# Reading a minibinder interface on a DUF4168 protein

The surface this binder covers is mostly helical, with a short loop at one edge. It offers a small hydrophobic patch among serines, asparagines and charged side chains, and it belongs to a DUF4168 domain-containing protein from Flavobacteriales.

Target sequence: MKNILFLLFLTLPLFAFTQNATKWQQKNSDKISNYVINKMNLNKKDAAFFSKVQLAQIVENANNIKESGASSAEEKKAIYSVGYSNIKAKLNKRFGNKLAQEILKVANEARKQ

Starting minibinder, 72 residues: SEENKKLVKEIKALAKKIEKLVEGKPRSQRLAKTIIRALMNVLEESGLDDEEAGADIFSLLEKLYAKAKASQ

Structure prediction before any mutation:
């Protein structure tokens, strides 16, 4: 009981790092997700999974840039590169490597629209 | 698998760059900590943190994180 309260106190800073998406992040994520869902004809469950992990990754990248103090293009690129590896790992686990790679390719196309 | 070997190779290359950041200024050390934490998460998400292919690089990242921690 007493140690549980101590553990909860230790985890509060970690919980604060998982912040909600801004309206702008949500709108940007929706643009990408809708493009991917429509082009690849993703079903409801797959679309929900992709939308959730993509939004979470957009928020995480922004938080990592803010917390690290990254300011140069090269520093931000390093954070984005690791973020790409993270979402790729999650998509590989859910969809298998081939479909995950296609989803990521189409998502990249969406960013250029 | 080939994909996992490629991922481990990419992480090892980035870890060499991170070593210099860990020895640098406090701002560089903060950047290093952020990247190290994210890379360890990638290895854990991929299931590579306790596999032979990734265990060595996971252990190296833990050591680098601890070294950079003193600069908070």
């Amino acid at each position: 009981m007493k140690n549980i309260l101590f553990l909860l106190f230790l985890t509060l800073p970690l919980f604060a790092f998982t912040q909600n998406a801004t309206k702008w992040q949500q709108k940007n994520s929706d643009k990408i997700s809708n493009y991917v869902i429509n082009k690849m004809n993703l079903n409801k469950k797959d679309a929900a999974f992709f939308s959730k992990v993509q939004l979470a990754q957009i928020v995480e990248n922004a938080n990592n840039i803010k917390e690290s103090g990254a300011s140069s293009a090269e520093e931000k690129k390093a954070i984005y590169s690791v973020g790409y590896s993270n979402i790729k790992a999650k998509l590989n686990k859910r969809f298998g490597n081939k479909l995950a790679q296609e989803i990521l390719k189409v998502a990249n196309e969406a960013r250029k629209q | 698998s080939e994909e996992n070997k490629k991922l481990v190779k990419e992480i090892k290359a980035l870890a060499k760059k991170i070593e210099k950041l860990v020895e640098g200024k406090p701002r560089s050390q903060r950047l290093a900590k952020t990247i190290i934490r994210a890379l360890m998460n990638v290895l854990e998400e991929s299931g590579l943190d306790d596999e032979e292919a990734g265990a060595d690089i996971f252990s190296l990242l833990e050591k680098l994180y601890a070294k950079a921690k003193a600069s908070q």

The structures and outcomes here are computed rather than measured, so every effect on binding is a prediction.

Helix 2 of the binder makes most of the starting contacts, running from target G69 and S71 in the loop, across I79 and V82, to K90. Each trial mutates the best design so far, called the parent, and only an improvement replaces it.

## 1. R30Y+T34L+A38M+L39W

In helix 2, binder R30 grazes target E67 and S68, T34 rests against N64 and S68, and A38 and L39 lie on V82. The predicted effect of these mutations is that binding gets weaker. The variant has no reliable placement on the target. Larger side chains may crowd the interface, though no single mutation can be blamed.

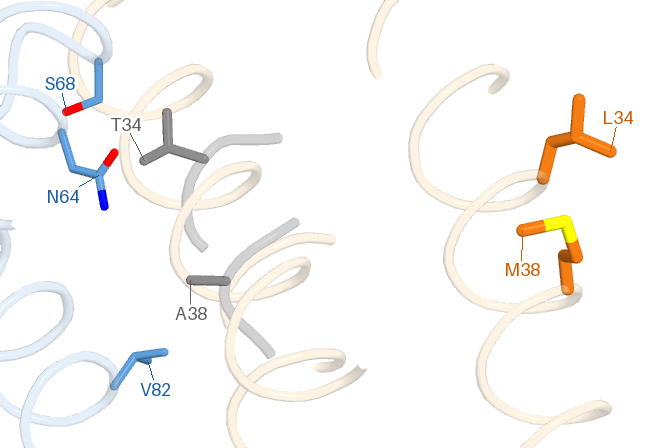
A38M and T34L, overlaid on the parent's pose near target N64, S68 and V82, with old side chains gray, new ones orange and target residues blue. Throughout, dashed lines are the polar contacts of just the one model drawn; some don't hold up in repeat predictions, and the text doesn't count them.

## 2. R27F+I35M+A38R+E45P

Binder R27 hydrogen-bonds to target S71 and the G69 backbone and forms a salt bridge with E75. Binder I35 brushes target A78 and V82, A38 meets V82, and E45 leans on K90. Predicted affinity stands below that of the parent. How the variant docks is uncertain. Proline could disturb helix 2, and arginine may not fit where alanine sat.

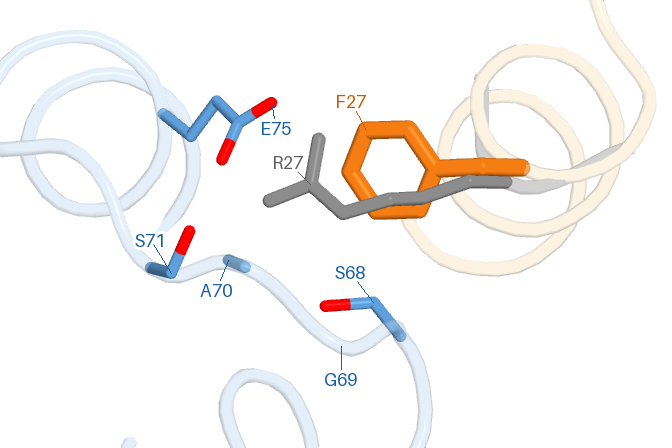
R27F, overlaid on the parent's pose, beside target G69, S71 and E75.

## 3. E3S+V8T+R27N+S46A

In helix 1, binder E3 pairs with target K88, while V8 has no lasting contact. Binder R27 holds the target loop and E75, and S46 skims A89. The variant's computed affinity, set against the parent, comes out even. S3 hydrogen-bonds to target N97, and N27 lets go of the target. Either the R27 contacts are dispensable or the other mutations offset their loss.

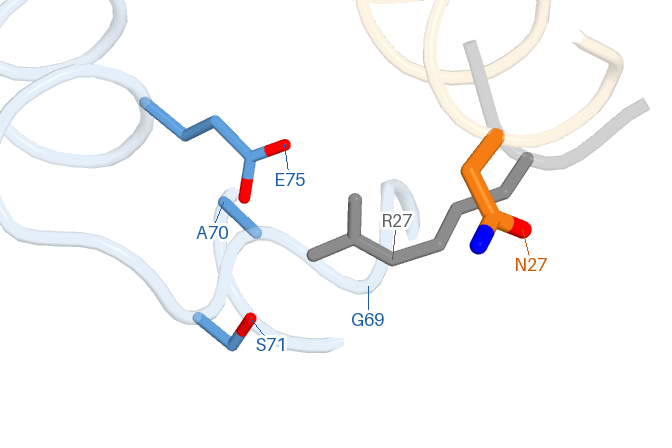
R27N with target G69, A70, S71 and E75.

## 4. V42T

Binder V42, in helix 2, sits against target S85 and N86. V42T is expected to leave binding about as it is. Threonine hydrogen-bonds to N86; elsewhere, binder L14 reaches target V82 and binder K6 nears the like-charged K88. The new bond may only repay the cost of taking a hydroxyl out of water.

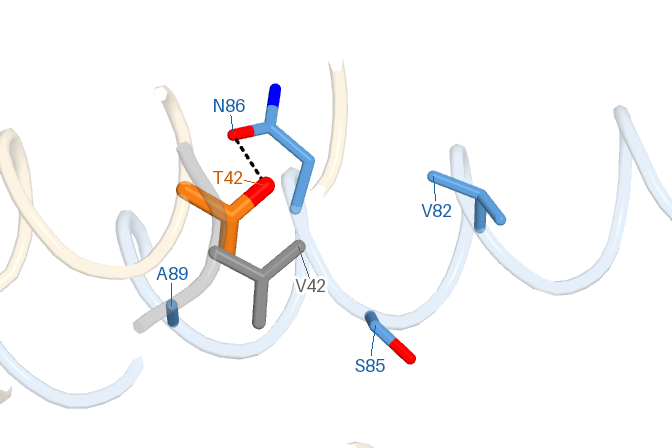
V42T with target V82, S85, N86 and A89.

## 5. R27N+T34R+A38L+E45V

Binder R27 engages the target loop and E75, T34 meets N64 and S68, A38 meets V82, and E45 meets K90. The modelled effect is that binding gets weaker. No dependable pose emerges. As in trial 1, positions 34 and 38 both grow, which suggests crowding without proving it.

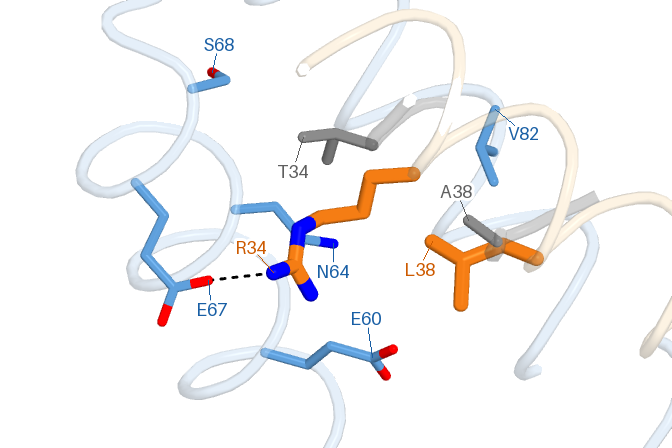
T34R and A38L with target E60, N64, E67, S68 and V82.

## 6. E3Y+T34Y+N41G+V42Q

Binder E3 pairs with target K88, T34 lies against N64 and S68, N41 just reaches N86, and V42 covers S85 and N86. Predicted affinity stands below the parent's. The complex is too uncertain for contacts to be read. A bulky ring at 34 or a helix-loosening glycine at 41 could be responsible.

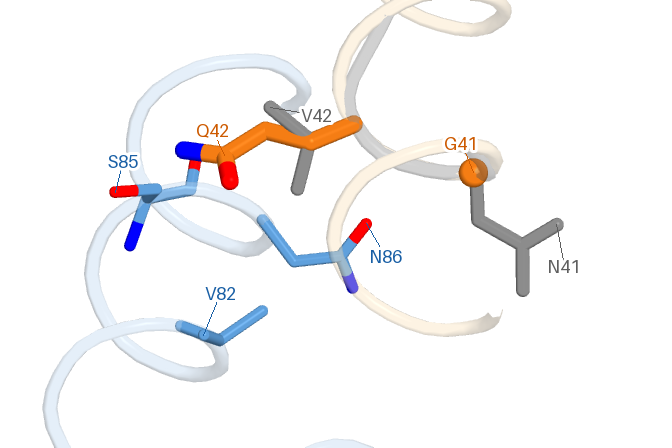
V42Q and N41G, overlaid on the parent's pose, near target V82, S85 and N86.

## 7. V42I

The parent is still the starting design, with V42 against target S85 and N86. The modelled affinity of V42I comes out even with it. Isoleucine keeps the same partners, while binder L7 gains target A89 and binder E45 loses K90. Extra hydrocarbon apparently earns little beside these polar residues.

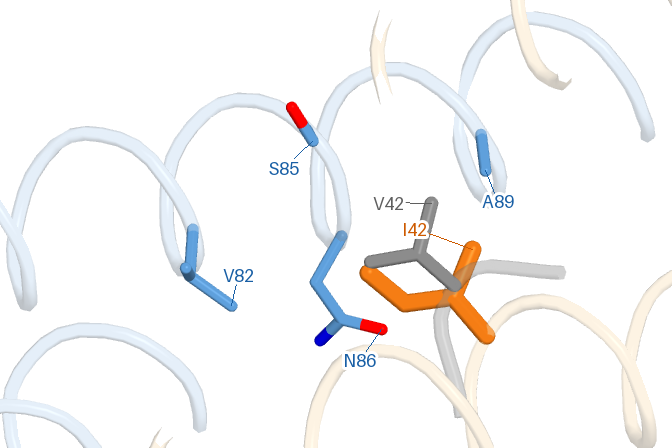
V42I with target V82, S85, N86 and A89.

## 8. N41K

Binder N41, in helix 2, makes only glancing contact with target N86. N41K is expected to improve binding. The longer, positively charged lysine forms a salt bridge with target E60, which probably accounts for the gain. This variant becomes the parent.

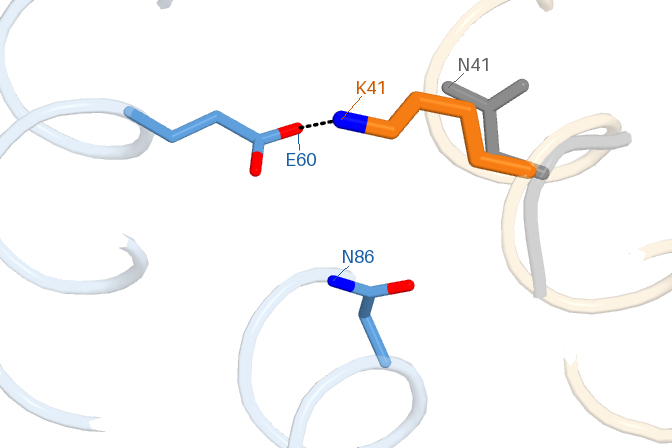
N41K with target E60 and N86.

## 9. L7F+R27S+R30M+A38L

Binder L7 brushes target S85, R27 holds the loop and E75, R30 grazes E67 and S68, and A38 lies on V82. The predicted effect is that binding gets much weaker.

F7 spreads over target S85, K88 and A89, and L38 meets N64 and V82. However, S27 and M30 make only faint contact, and binder E45 loses a backbone hydrogen bond with target K93. Removing both arginines near the target's glutamates may outweigh the added packing.

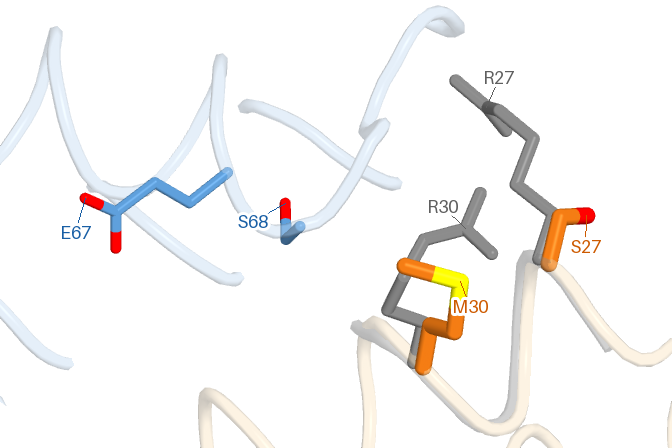
R27S and R30M near target E67 and S68, with the parent overlaid on the new pose.

## 10. R30H

Here binder R30, in light contact with target E67 and S68, changes alone. Computed affinity after R30H stands far below that of the parent. Histidine settles against S68 and helix 1 gains contacts, but binder A38 leaves target V82 and binder E45 loses a salt bridge with K93. Arginine's charge and reach near E67 may matter more than its sparse contacts suggest.

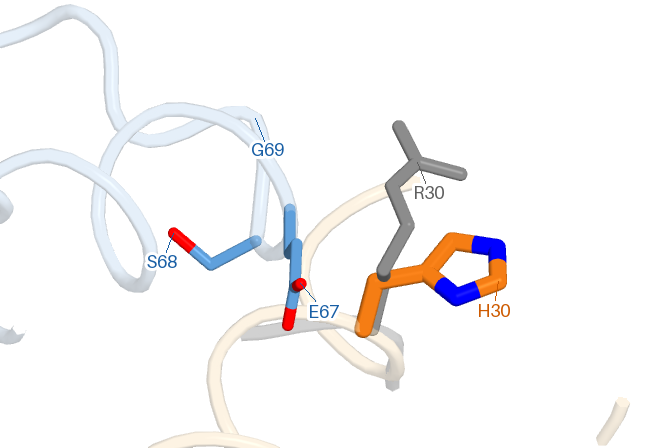
R30H with target E67, S68 and G69.

## 11. E3D

In this parent, binder E3 only skims target N92 and N97. The predicted affinity of E3D, set against the parent, comes out even. Aspartate keeps the charge and hydrogen-bonds to N97, but such a peripheral bond probably offers little advantage over bonding to water.

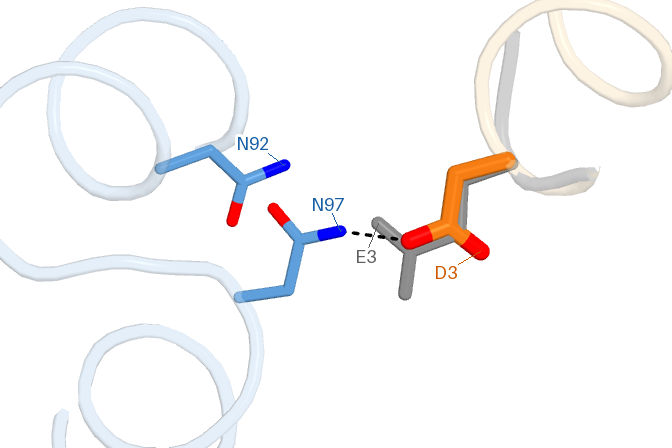
E3D with target N92 and N97.

## 12. T34V

Binder T34 rests against target N64 and S68. T34V is expected to improve binding. Valine keeps those partners and adds E67, while binder R37 gains a hydrogen bond to N64. Exchanging a hydroxyl for a methyl plausibly improves burial without the bulk of the leucine, arginine and tyrosine tried earlier. T34V joins N41K in the parent.

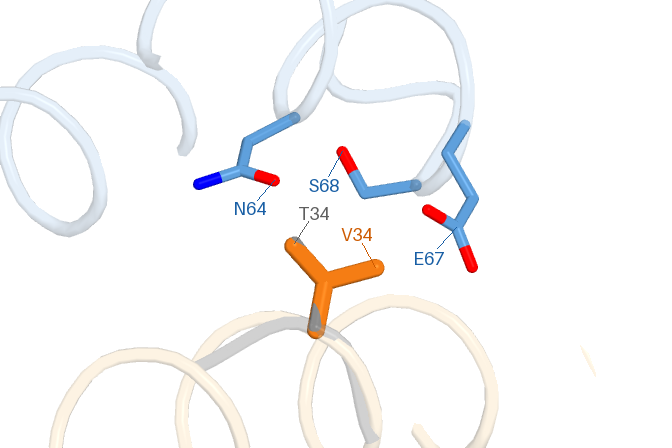
T34V with target N64, E67 and S68.

## 13. L31I+V42Q+S46A+A55K

Binder L31 lies on target E75 and I79, V42 covers S85 and N86, and S46 skims A89. Binder A55, in helix 3, has no lasting contact. The modelled effect is that binding gets stronger.

I31 fits against target S68, A70 and E75. Q42 hydrogen-bonds to S85 and the V82 backbone, while A46 and K55 stay unengaged. Binder V34 and I35 close onto target I79 and V82, although A38 leaves V82 and K41 loses its bridge to E60. Better seating of helix 2 may explain the gain, but no mutation is isolated. All four carry forward.

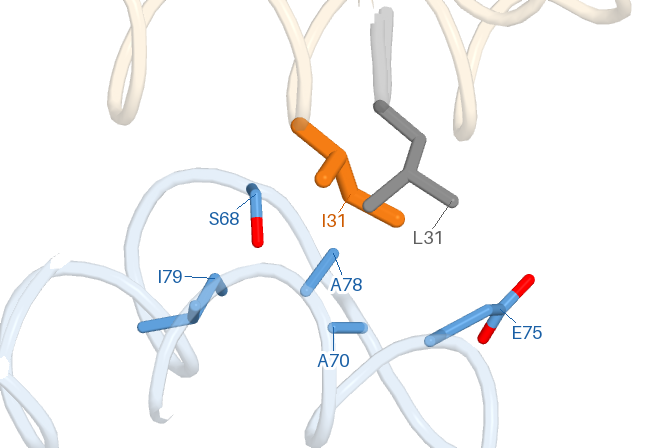
L31I with target S68, A70, E75, A78 and I79.

## 14. R30T+V34T+I35D+Q42L

Binder R30 now hydrogen-bonds to the backbone of target S68, and V34 contacts N64, E67, S68 and I79. Binder I35 covers target I79 and V82, and Q42 bonds to V82 and S85. Predicted affinity stands far below the parent's. No trustworthy pose is found. Aspartate against a hydrophobic patch is probably costly, and the other mutations undo T34V and remove hydrogen-bonding side chains.

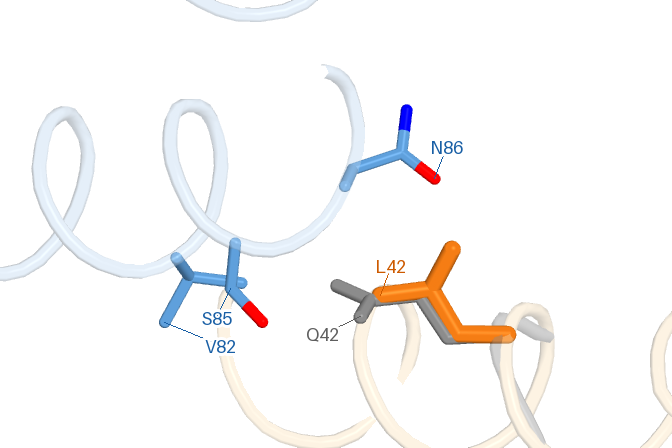
Q42L, overlaid on the parent's pose, near target V82, S85 and N86.

## 15. Q42E

Binder Q42 lies against target N86 while hydrogen-bonding to S85 and the V82 backbone. The computed affinity of Q42E comes out far behind the parent's. The binder cannot be placed reliably. Glutamate has nearly glutamine's shape but cannot donate a hydrogen bond to a backbone carbonyl. Since valine also lacks a donor and served in earlier parents, burying a charge is probably the greater problem.

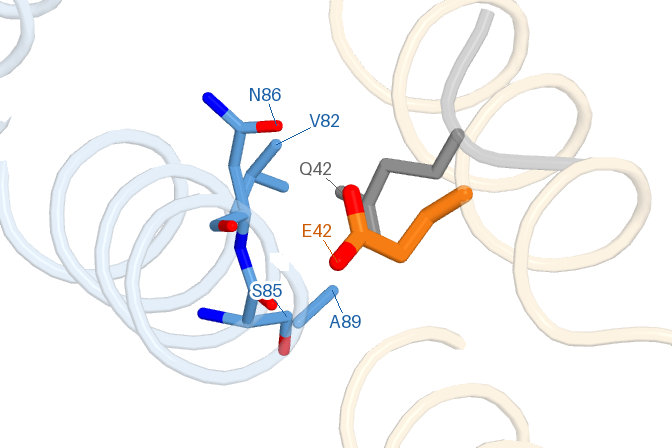
Q42E with target V82, S85, N86 and A89.

## 16. E10Y

Binder E10, in helix 1, forms a salt bridge with target K88. E10Y is expected to improve binding. Tyrosine gives up the bridge and lies against S85. Its ring may gain more by covering surface than the ion pair provided in competition with water. E10Y enters the parent.

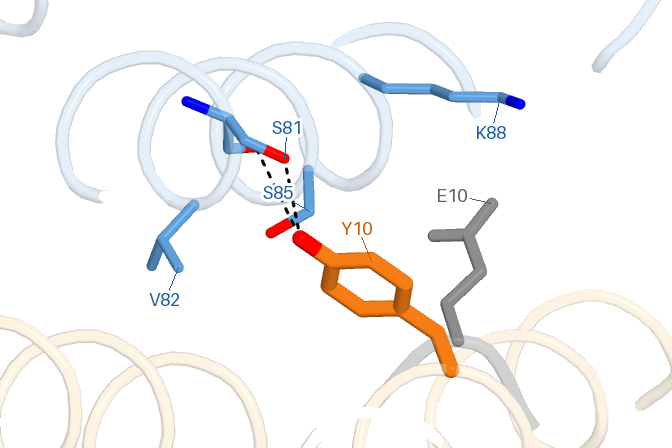
E10Y with target S81, V82, S85 and K88.

## 17. R27V

Binder R27 leans on target G69 and forms a salt bridge with E75. The predicted effect of R27V is that binding gets neither stronger nor weaker. Valine still touches E75, while binder I31 loses S68. Together with trial 3, this suggests that the bridge contributes little. The parent keeps R27.

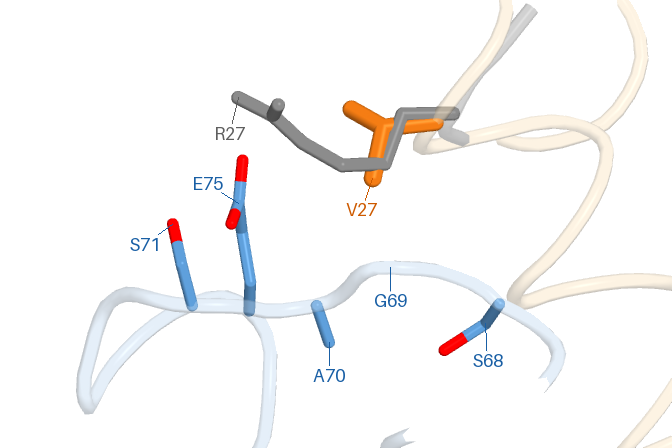
R27V with target S68, G69, A70, S71 and E75.

## 18. R37Y

Binder R37, in helix 2, hydrogen-bonds to target N64 and pairs with E67. Modelled affinity after R37Y stands far below that of the parent. Tyrosine presses against N64, E67 and S68 without either polar interaction, and the binder shifts. Arginine probably helps fix the position of the helix.

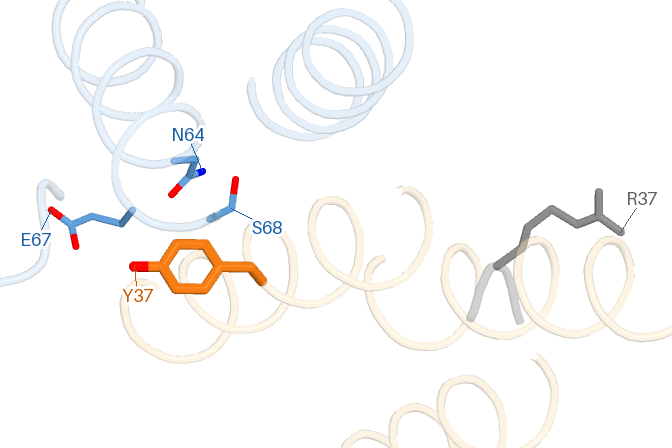
R37Y near target N64, E67 and S68, with the parent overlaid on the new pose.

## What this target wants

The best design comes from trial 16 and carries E10Y+L31I+T34V+N41K+V42Q+S46A+A55K. It is predicted to bind far better than the starting design, with a confidently modelled interface.

Final sequence: SEENKKLVKYIKALAKKIEKLVEGKPRSQRIAKVIIRALMKQLEEAGLDDEEAGKDIFSLLEKLYAKAKASQ

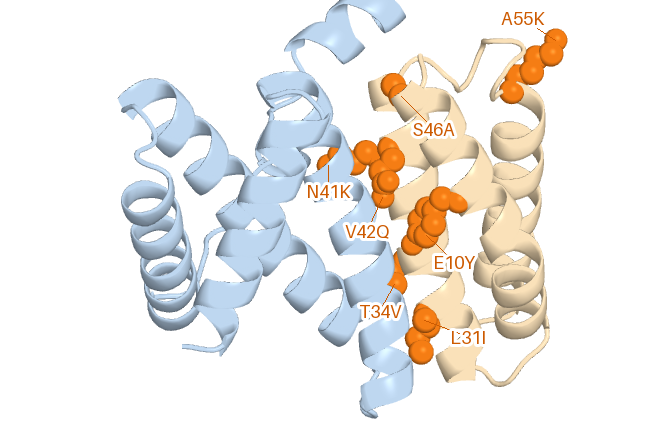
The final complex, with the target pale blue, the binder pale orange and side chains that differ from the start as orange spheres.

The predictions favor an interface carried by binder helix 2. Arginines at 30 and 37 suit target N64, E67 and S68, with binder K33 also pairing with E67. Hydrophobic side chains at binder 31, 34, 35 and 39 cover the stretch from the loop to target V82, with compact valine preferred at 34. Position 42 suits a neutral side chain, glutamine in the best design, and tyrosine at 10 adds packing on target S85. Lysine at 41 is favored when introduced, though it ends up near the like-charged target K90. Binder positions 3 and 27 appear more tolerant.

The predictions argue most clearly against histidine at 30, tyrosine at 37 and negative charge at 42. Bulk at 34 and 38 and an acid at 35 also look best avoided, although that evidence comes only from combined mutations.